Side-chain swaps in a nanobody designed against a DUF4325 domain

The target is a DUF4325 domain-containing protein from Burkholderiales.

Target sequence: MVNIHIKDLVPSASSYADGEVIFKLISEKVAAGEDVVVSFKEIPATPSAFINSAFVRLLEVTSIQNIQQHLKIVDSTKFINDLIKSRLLFASTRH

Starting nanobody, numbered sequentially along the chain: QVQLQESGGGLVQPGGSLRLSCAASGSTSNIVLMGWYRQVPGKERELVATIDNDGRTDFADSARGRFTISRGNAKNTVYLQMNNLKPEDTAVYYCWSISRGRRYTKTWGQGTQVTVSS

In silico complex, binder last:
């Protein structure tokens, strides 16, 4: 199991490039079926650009089912949770 | 514990090149990602480039095509080759690393000044 605290690793969780750092740390582990916990502690808001690069991009390397089963988002606001869920579901159905 | 030491900054004319170096010491076997940020006075630090242990690289749009990032033979040194430098590349450049342990942690270097002016 891998634990990521976003605040500790990227300055503000505010850009596509910031999200790519998170993606690089989690993508192979989630794709291999390892449980990954990502905490939004001390991050009250984030733009969709960050969500897209960190999490939605996982659809490039694994299935939505595998993401839902192995990626856990914690310490996040309801808004952030809903944004991640809706962006993932929308992106997974666009084909 | 990881310590990072940058070098290679300086003054250069527009269109010129610089090569920044970052030497890591301490618990370097735990490093999983290294890279460079830069900071213009009055602005937030922005990511420039990353390199992982497998040599995979990523770049910010502002650096893509002009900068390259590489690792030294001993893998404790990272280089940023900056070509075709522009005045807007003027900033303090910080090496950084992410190490794995009980949790992932990030370490910054002290920074090296790059100034691009005629």
């Amino acid at each position: 199991m891998v634990n990521i605290h976003i605040k500790d690793l990227v300055p503000s969780a505010s850009s596509y490039a910031d999200g790519e750092v998170i993606f690089k740390l989690i993508s192979e582990k989630v794709a291999a079926g390892e449980d990954v916990v990502v905490s939004f502690k001390e991050i009250p808001a984030t733009p969709s650009a960050f969500i897209n690069s960190a999490f939605v991009r996982l659809l490039e390397v694994t299935s939505i089912q595998n993401i839902q089963q192995h990626l856990k988002i914690v310490d996040s606001t309801k808004f952030i949770n809903d944004l991640i869920k809706s962006r993932l579901l929308f992106a997974s159905t666009r084909h | 514990q990881v310590q990072l030491q940058e070098s290679g900054g300086g003054l250069v004319q527009p269109g010129g090149s610089l090569r920044l170096s970052c030497a890591a010491s301490g618990s370097t076997s735990n490093i999983v990602l290294m890279g460079w940020y830069r900071q213009v006075p009055g602005k937030e630090r922005e990511l420039v480039a990353t390199i992982d242990n497998d040599g995979r690289t990523d770049f910010a749009d502002s650096a893509r095509g002009r900068f390259t990032i590489s690792r030294g033979n001993a893998k404790n040194t990272v280089y940023l080759q900056m070509n075709n430098l522009k005045p807007e590349d003027t900033a303090v450049y910080y090496c950084w690393s992410i190490s794995r342990g009980r949790r992932y942690t990030k370490t910054w270097g002290q920074g090296t000044q790059v100034t691009v002016s005629s």

All structures and outcomes here are model predictions, and none has been tested in an experiment.

The first variant makes three swaps in the binder's CDR3: I98->L, R103->K and K106->N. I98 rests against target L9 and L25, R103 hydrogen-bonds to target H5 and forms a salt bridge with D8, and K106 lies against target L9 and hydrogen-bonds to its backbone. Predicted binding is much weaker than for the starting design, which is kept. The variant cannot be placed reliably on the target, so its contacts are unknown and no single swap can be blamed.

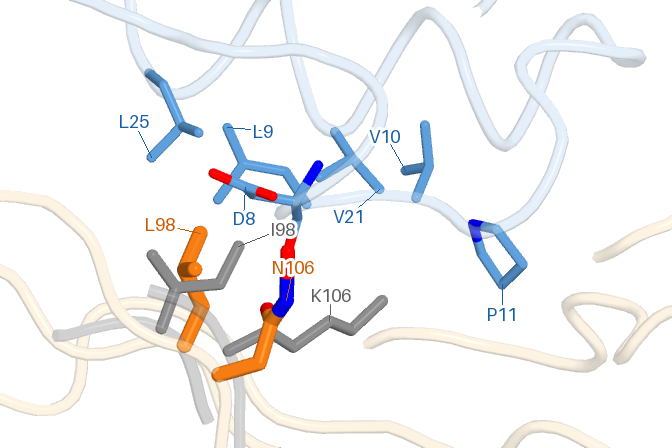
K106->N and I98->L near target D8, L9, V21 and L25, with old side chains in gray, new ones in orange and target residues in blue. The close-ups each come from a single predicted structure, whose polar contacts are dashed; a bond that most other predictions lack is treated as absent in the text.

The next variant carries D58->N in CDR2. D58 forms a salt bridge with target K24 but also lies against the similarly charged E20. The swap is predicted to strengthen binding and is carried forward. N58 contacts target A17 and E20 and hydrogen-bonds to the backbone of A17, while binder K106 loses its bond to the target L9 backbone. An amide is about the size of the carboxylate it replaces but is neutral, and relief from repulsion by E20 probably outweighs the lost salt bridge.

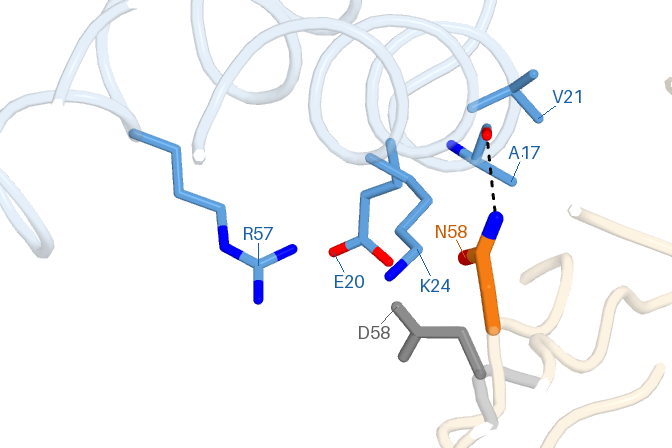
D58->N with target A17, E20, V21 and K24.

K106->M changes a CDR3 lysine that now hydrogen-bonds to the backbone of target D8 and rests on L9. Predicted binding is essentially unchanged, and the lysine stays. M106 lies against target D8 and L9 without the hydrogen bond. Methionine resembles the hydrocarbon stem of lysine, which suggests that the charged tip adds little in this design.

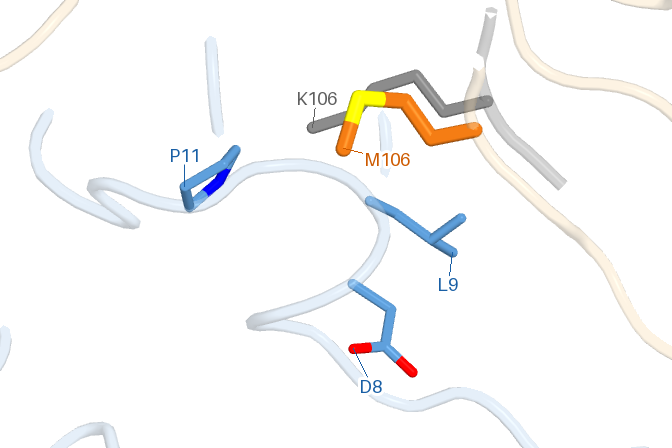
K106->M with target D8, L9 and P11.

Another variant combines D52->T in CDR2 with R100->S and K106->Q in CDR3. D52 forms a salt bridge with target K24, R100 sits near the positive charge of target K29, and K106 touches target D8 and L9. It ranks far worse than the best design so far and is dropped. No dependable binding pose emerges. Removing the partner of K24 is a plausible cause, but the three swaps cannot be separated.

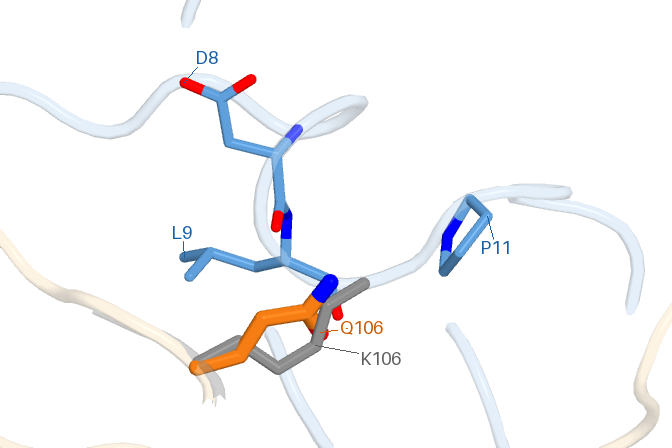
K106->Q with target D8, L9 and P11, with the variant laid onto the earlier design's pose.

R56->D reverses the charge of a CDR2 residue that has no consistent contact with the target. It is predicted to boost binding greatly and joins N58 in the best design so far. D56 forms a salt bridge with target K24, which binder D52 also engages. The likely explanation is that an acid complements this lysine, whereas arginine brings a positive charge into its neighborhood.

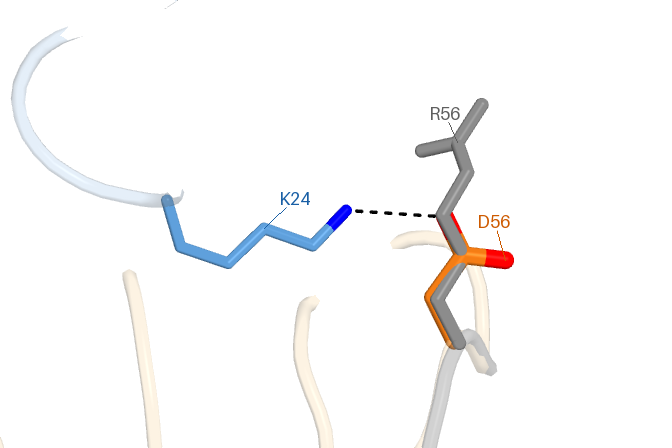
R56->D with target K24.

In CDR1, L33->Y enlarges a residue that only grazes target V21 and K24. Predicted binding is much weaker, so the leucine remains. Y33 presses against target V21, K24 and L25. Elsewhere, binder N58 gains a hydrogen bond to target E20 and I98 reaches L9, but binder R45 leaves target P11 and Y104 loses its hydrogen bond to the L25 backbone. The ring may be too bulky for this spot on the target helix, shifting the surrounding interface.

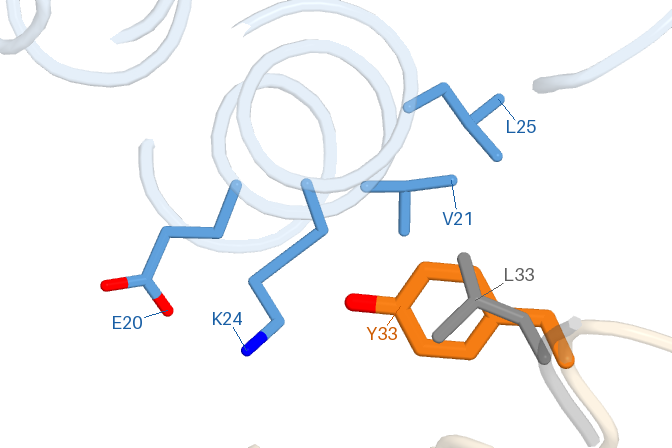
L33->Y with target E20, V21, K24 and L25.

K106->A shortens the lysine that lies against target D8 and L9 and bonds to the D8 backbone. The variant ranks about level with the best design so far and is not adopted. A106 still touches target L9, and binder I98 gains contact with that leucine. Neither the long side chain nor its hydrogen bond appears essential.

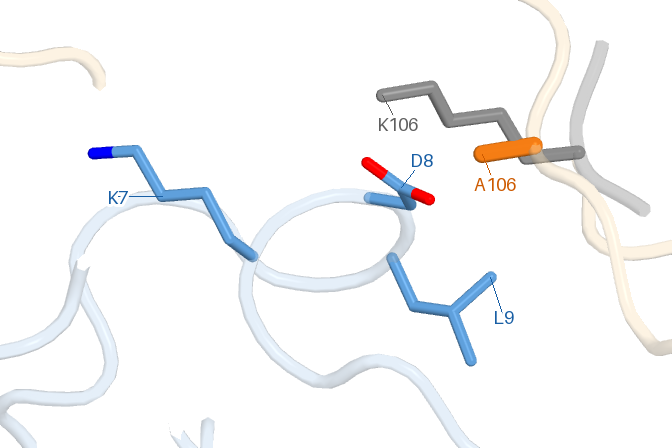
K106->A with target K7, D8 and L9.

D52->I puts a hydrophobic side chain in place of a CDR2 acid paired with target K24. The swap is predicted to diminish binding sharply, and D52 is retained. I52 touches K24 but cannot balance its charge, and contacts with target V2, P11 and A17 are lost elsewhere. Both variants lacking D52 fare badly, and this single swap suggests that its salt bridge matters even with D56 present.

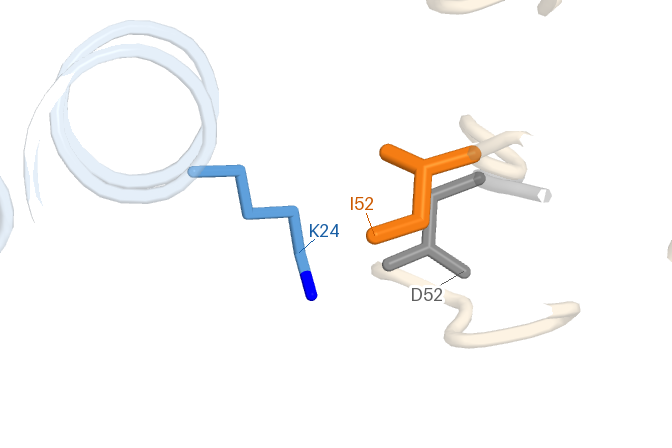
D52->I with target K24.

The next variant brings together V32->L, N58->D and Y104->L, one in each CDR. V32 makes only light contact with target L25, and N58 sits on target A17 and E20. Y104 covers target V2, I4, L9 and L25 and hydrogen-bonds to the L25 backbone. The combination ranks far worse and is discarded. The nanobody is modelled in a different pose, with L32 on target F90 and A91, D58 on target S15, Y16 and A49, and L104 on target V56, L59, E60 and A91. Losing the aromatic ring from its hydrophobic patch could unseat the binder, although the returning acid at 58 or the swap at 32 may also contribute.

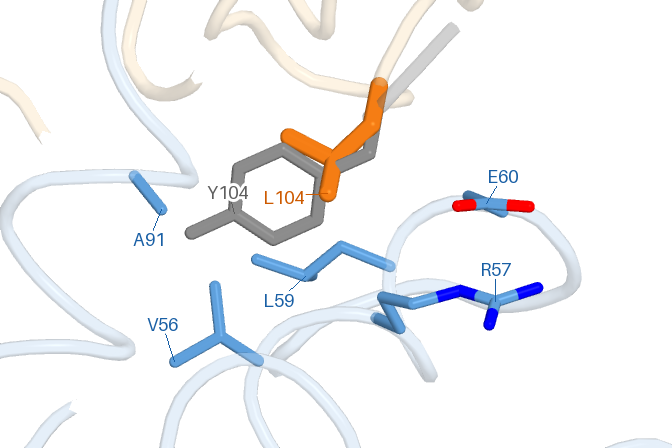
Y104->L with target V56, R57, L59, E60 and A91, with the old binder laid onto the new pose.

K106->M is tried again, now alongside D56, with the lysine still resting on target D8 and L9 and bonded to the D8 backbone. This time predicted binding is weaker, and the swap is left out. M106 again contacts D8 and L9. Binder Y37 and E44 gain hydrogen bonds to target D18 and S12, respectively, while binder N58 loses its hold on target A17. Because alanine is tolerated in the same design, the missing lysine hydrogen bond is an unlikely explanation. Methionine may instead nudge the binder out of position.

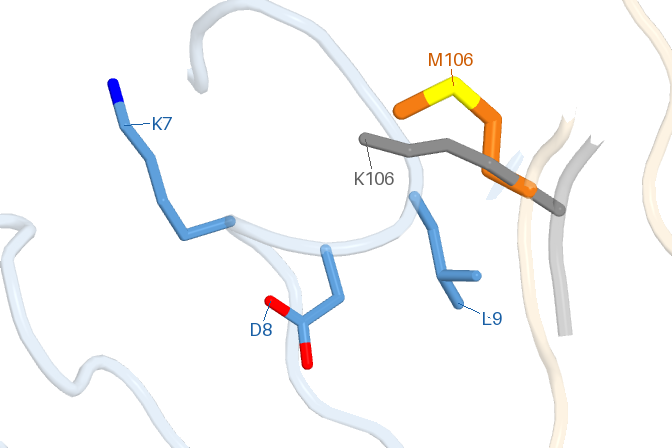
K106->M with target K7, D8 and L9.

L33->M places a longer, unbranched side chain where the CDR1 leucine brushes target V21 and K24. It is predicted to weaken binding and is not kept. M33 makes fuller contact with both residues, but binder Y104 and K106 lose their hydrogen bonds to the target backbone at L25 and D8. As with tyrosine, extra reach at this position seems to disturb the fit of CDR3.

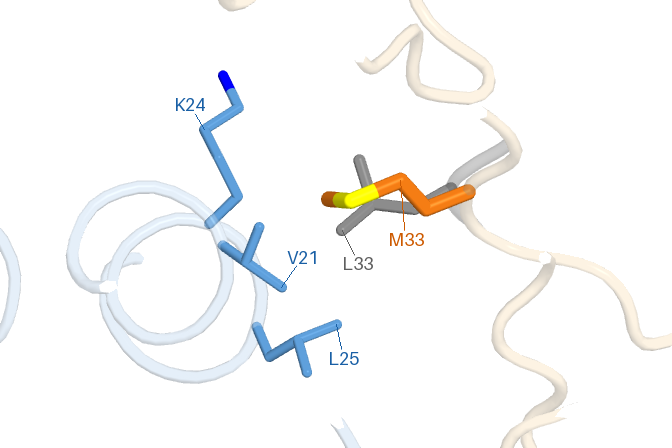
L33->M with target V21, K24 and L25.

A further variant combines N58->I, R103->I and K106->A. N58 touches target A17 and E20 and bonds to the A17 backbone, R103 by now has no lasting target contact, and K106 lies on target D8 and L9. Predicted binding is stronger, and all three swaps enter the best design so far. I58 spans target A17, E20 and V21, I103 rests on target N3, and A106 stays on target L9. The backbone of binder R102 also gains hydrogen bonding to N3, in a target strand, while Y104 gives up its bond to the L25 backbone. Better hydrophobic packing and closer pairing with the strand may both help. K106->A alone made little difference, which points toward the isoleucines, but neither can be credited individually.

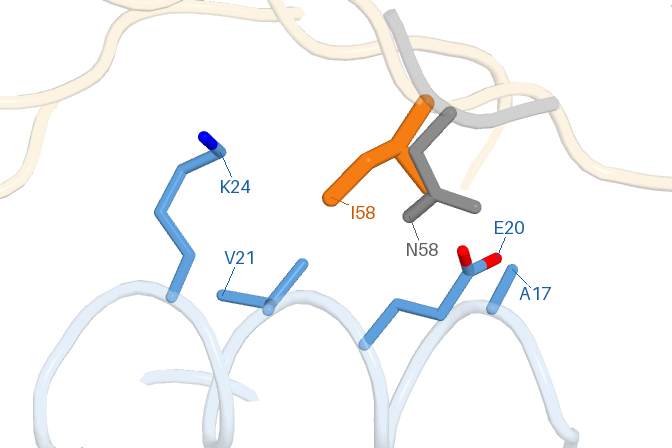
N58->I with target A17, E20, V21 and K24.

I58->D restores the starting residue where isoleucine now covers target A17, E20 and V21. The variant ranks worse, so I58 stays. D58 forms a salt bridge with target K24, but binder D56 loses its own. The added acid appears merely to compete for the lysine while sacrificing packing on the helix, consistent with the earlier benefit of removing it.

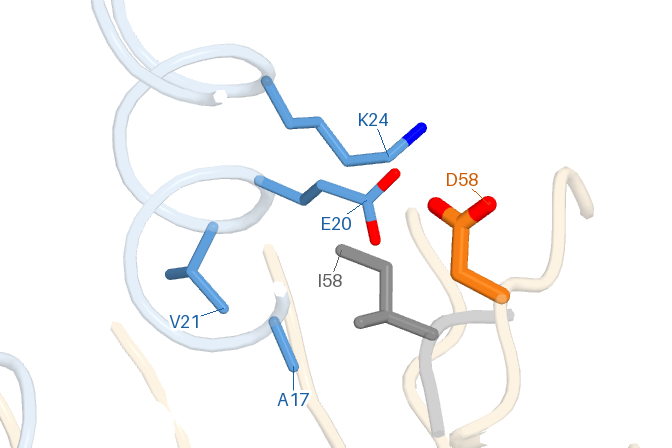
I58->D with target A17, E20, V21 and K24.

L33->I changes the branching of the CDR1 residue that now rests on target V21. Predicted binding is about the same, and leucine is retained. I33 contacts target K24 and L25 instead. Taken with the tyrosine and methionine results, this suggests that the site accepts a compact aliphatic side chain but not a longer one.

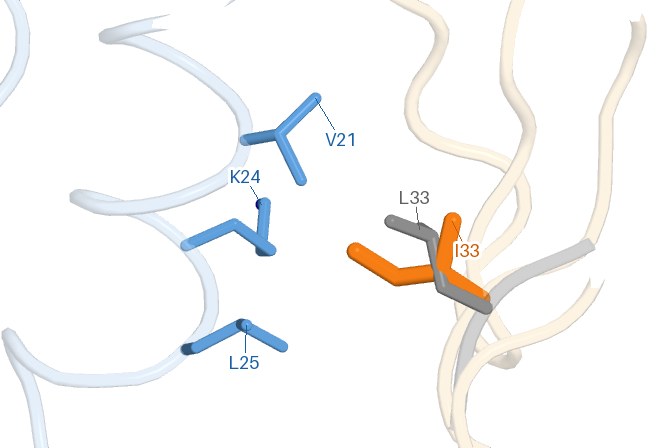
L33->I with target V21, K24 and L25.

T105->S removes a methyl group from a CDR3 residue at the fringe of target L9. The ranking hardly moves, and T105 stays. S105 is equally peripheral, so the methyl group probably contributes little. A new contact between binder I103 and target H5 brings no evident advantage.

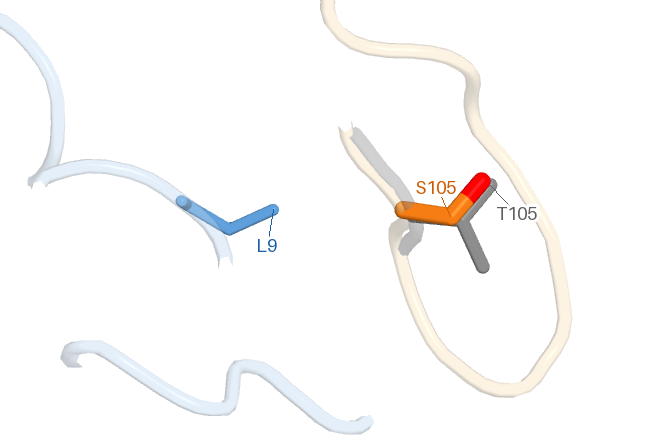
T105->S with target L9.

R102->T alters a CDR3 residue that hydrogen-bonds to target N3 through its backbone. The swap leaves predicted binding much as it was and is not carried forward. T102 keeps the same bonding, as expected for an interaction that relies on main-chain atoms rather than the side chain.

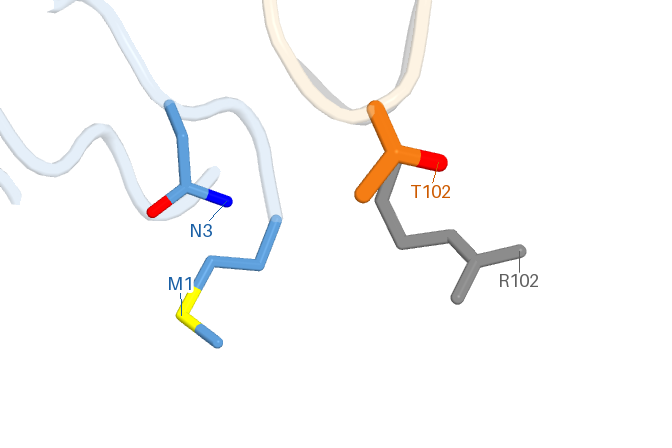
R102->T with target M1 and N3.

The best design overall carries R56->D, D58->I, R103->I and K106->A. Its predicted binding is much stronger than that of the starting nanobody, and its interface is modelled with confidence.

Final sequence: QVQLQESGGGLVQPGGSLRLSCAASGSTSNIVLMGWYRQVPGKERELVATIDNDGDTIFADSARGRFTISRGNAKNTVYLQMNNLKPEDTAVYYCWSISRGRIYTATWGQGTQVTVSS

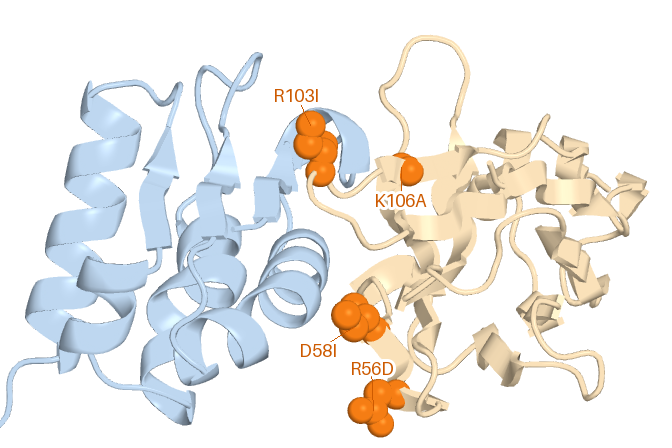
The whole final complex, with the target in pale blue, the binder in pale orange and side chains that differ from the start as orange spheres.

The predictions favor a binder that surrounds target K24 with acids at positions 52 and 56 and keeps position 58 uncharged, with isoleucine there covering target A17, E20 and V21. Hydrophobic side chains carry much of the remaining interface. Binder Y104 lies on target V2, I4, L9 and L25, I98 on L9 and L25, and W96 on V21, while framework Y37 and W108 meet target P11 and L47 meets A17. None of these is swapped alone, so their roles are inferred mainly from contacts. CDR3 also pairs with target N3 through the backbone at 102 and 104, with I103 packed alongside. Position 33 suits leucine or isoleucine, 106 needs no more than alanine, and 102 and 105 tolerate the small polar replacements tried. The models argue against removing D52, an arginine at 56, an acid at 58, and a longer or bulkier side chain at 33, and they show no benefit from methionine at 106.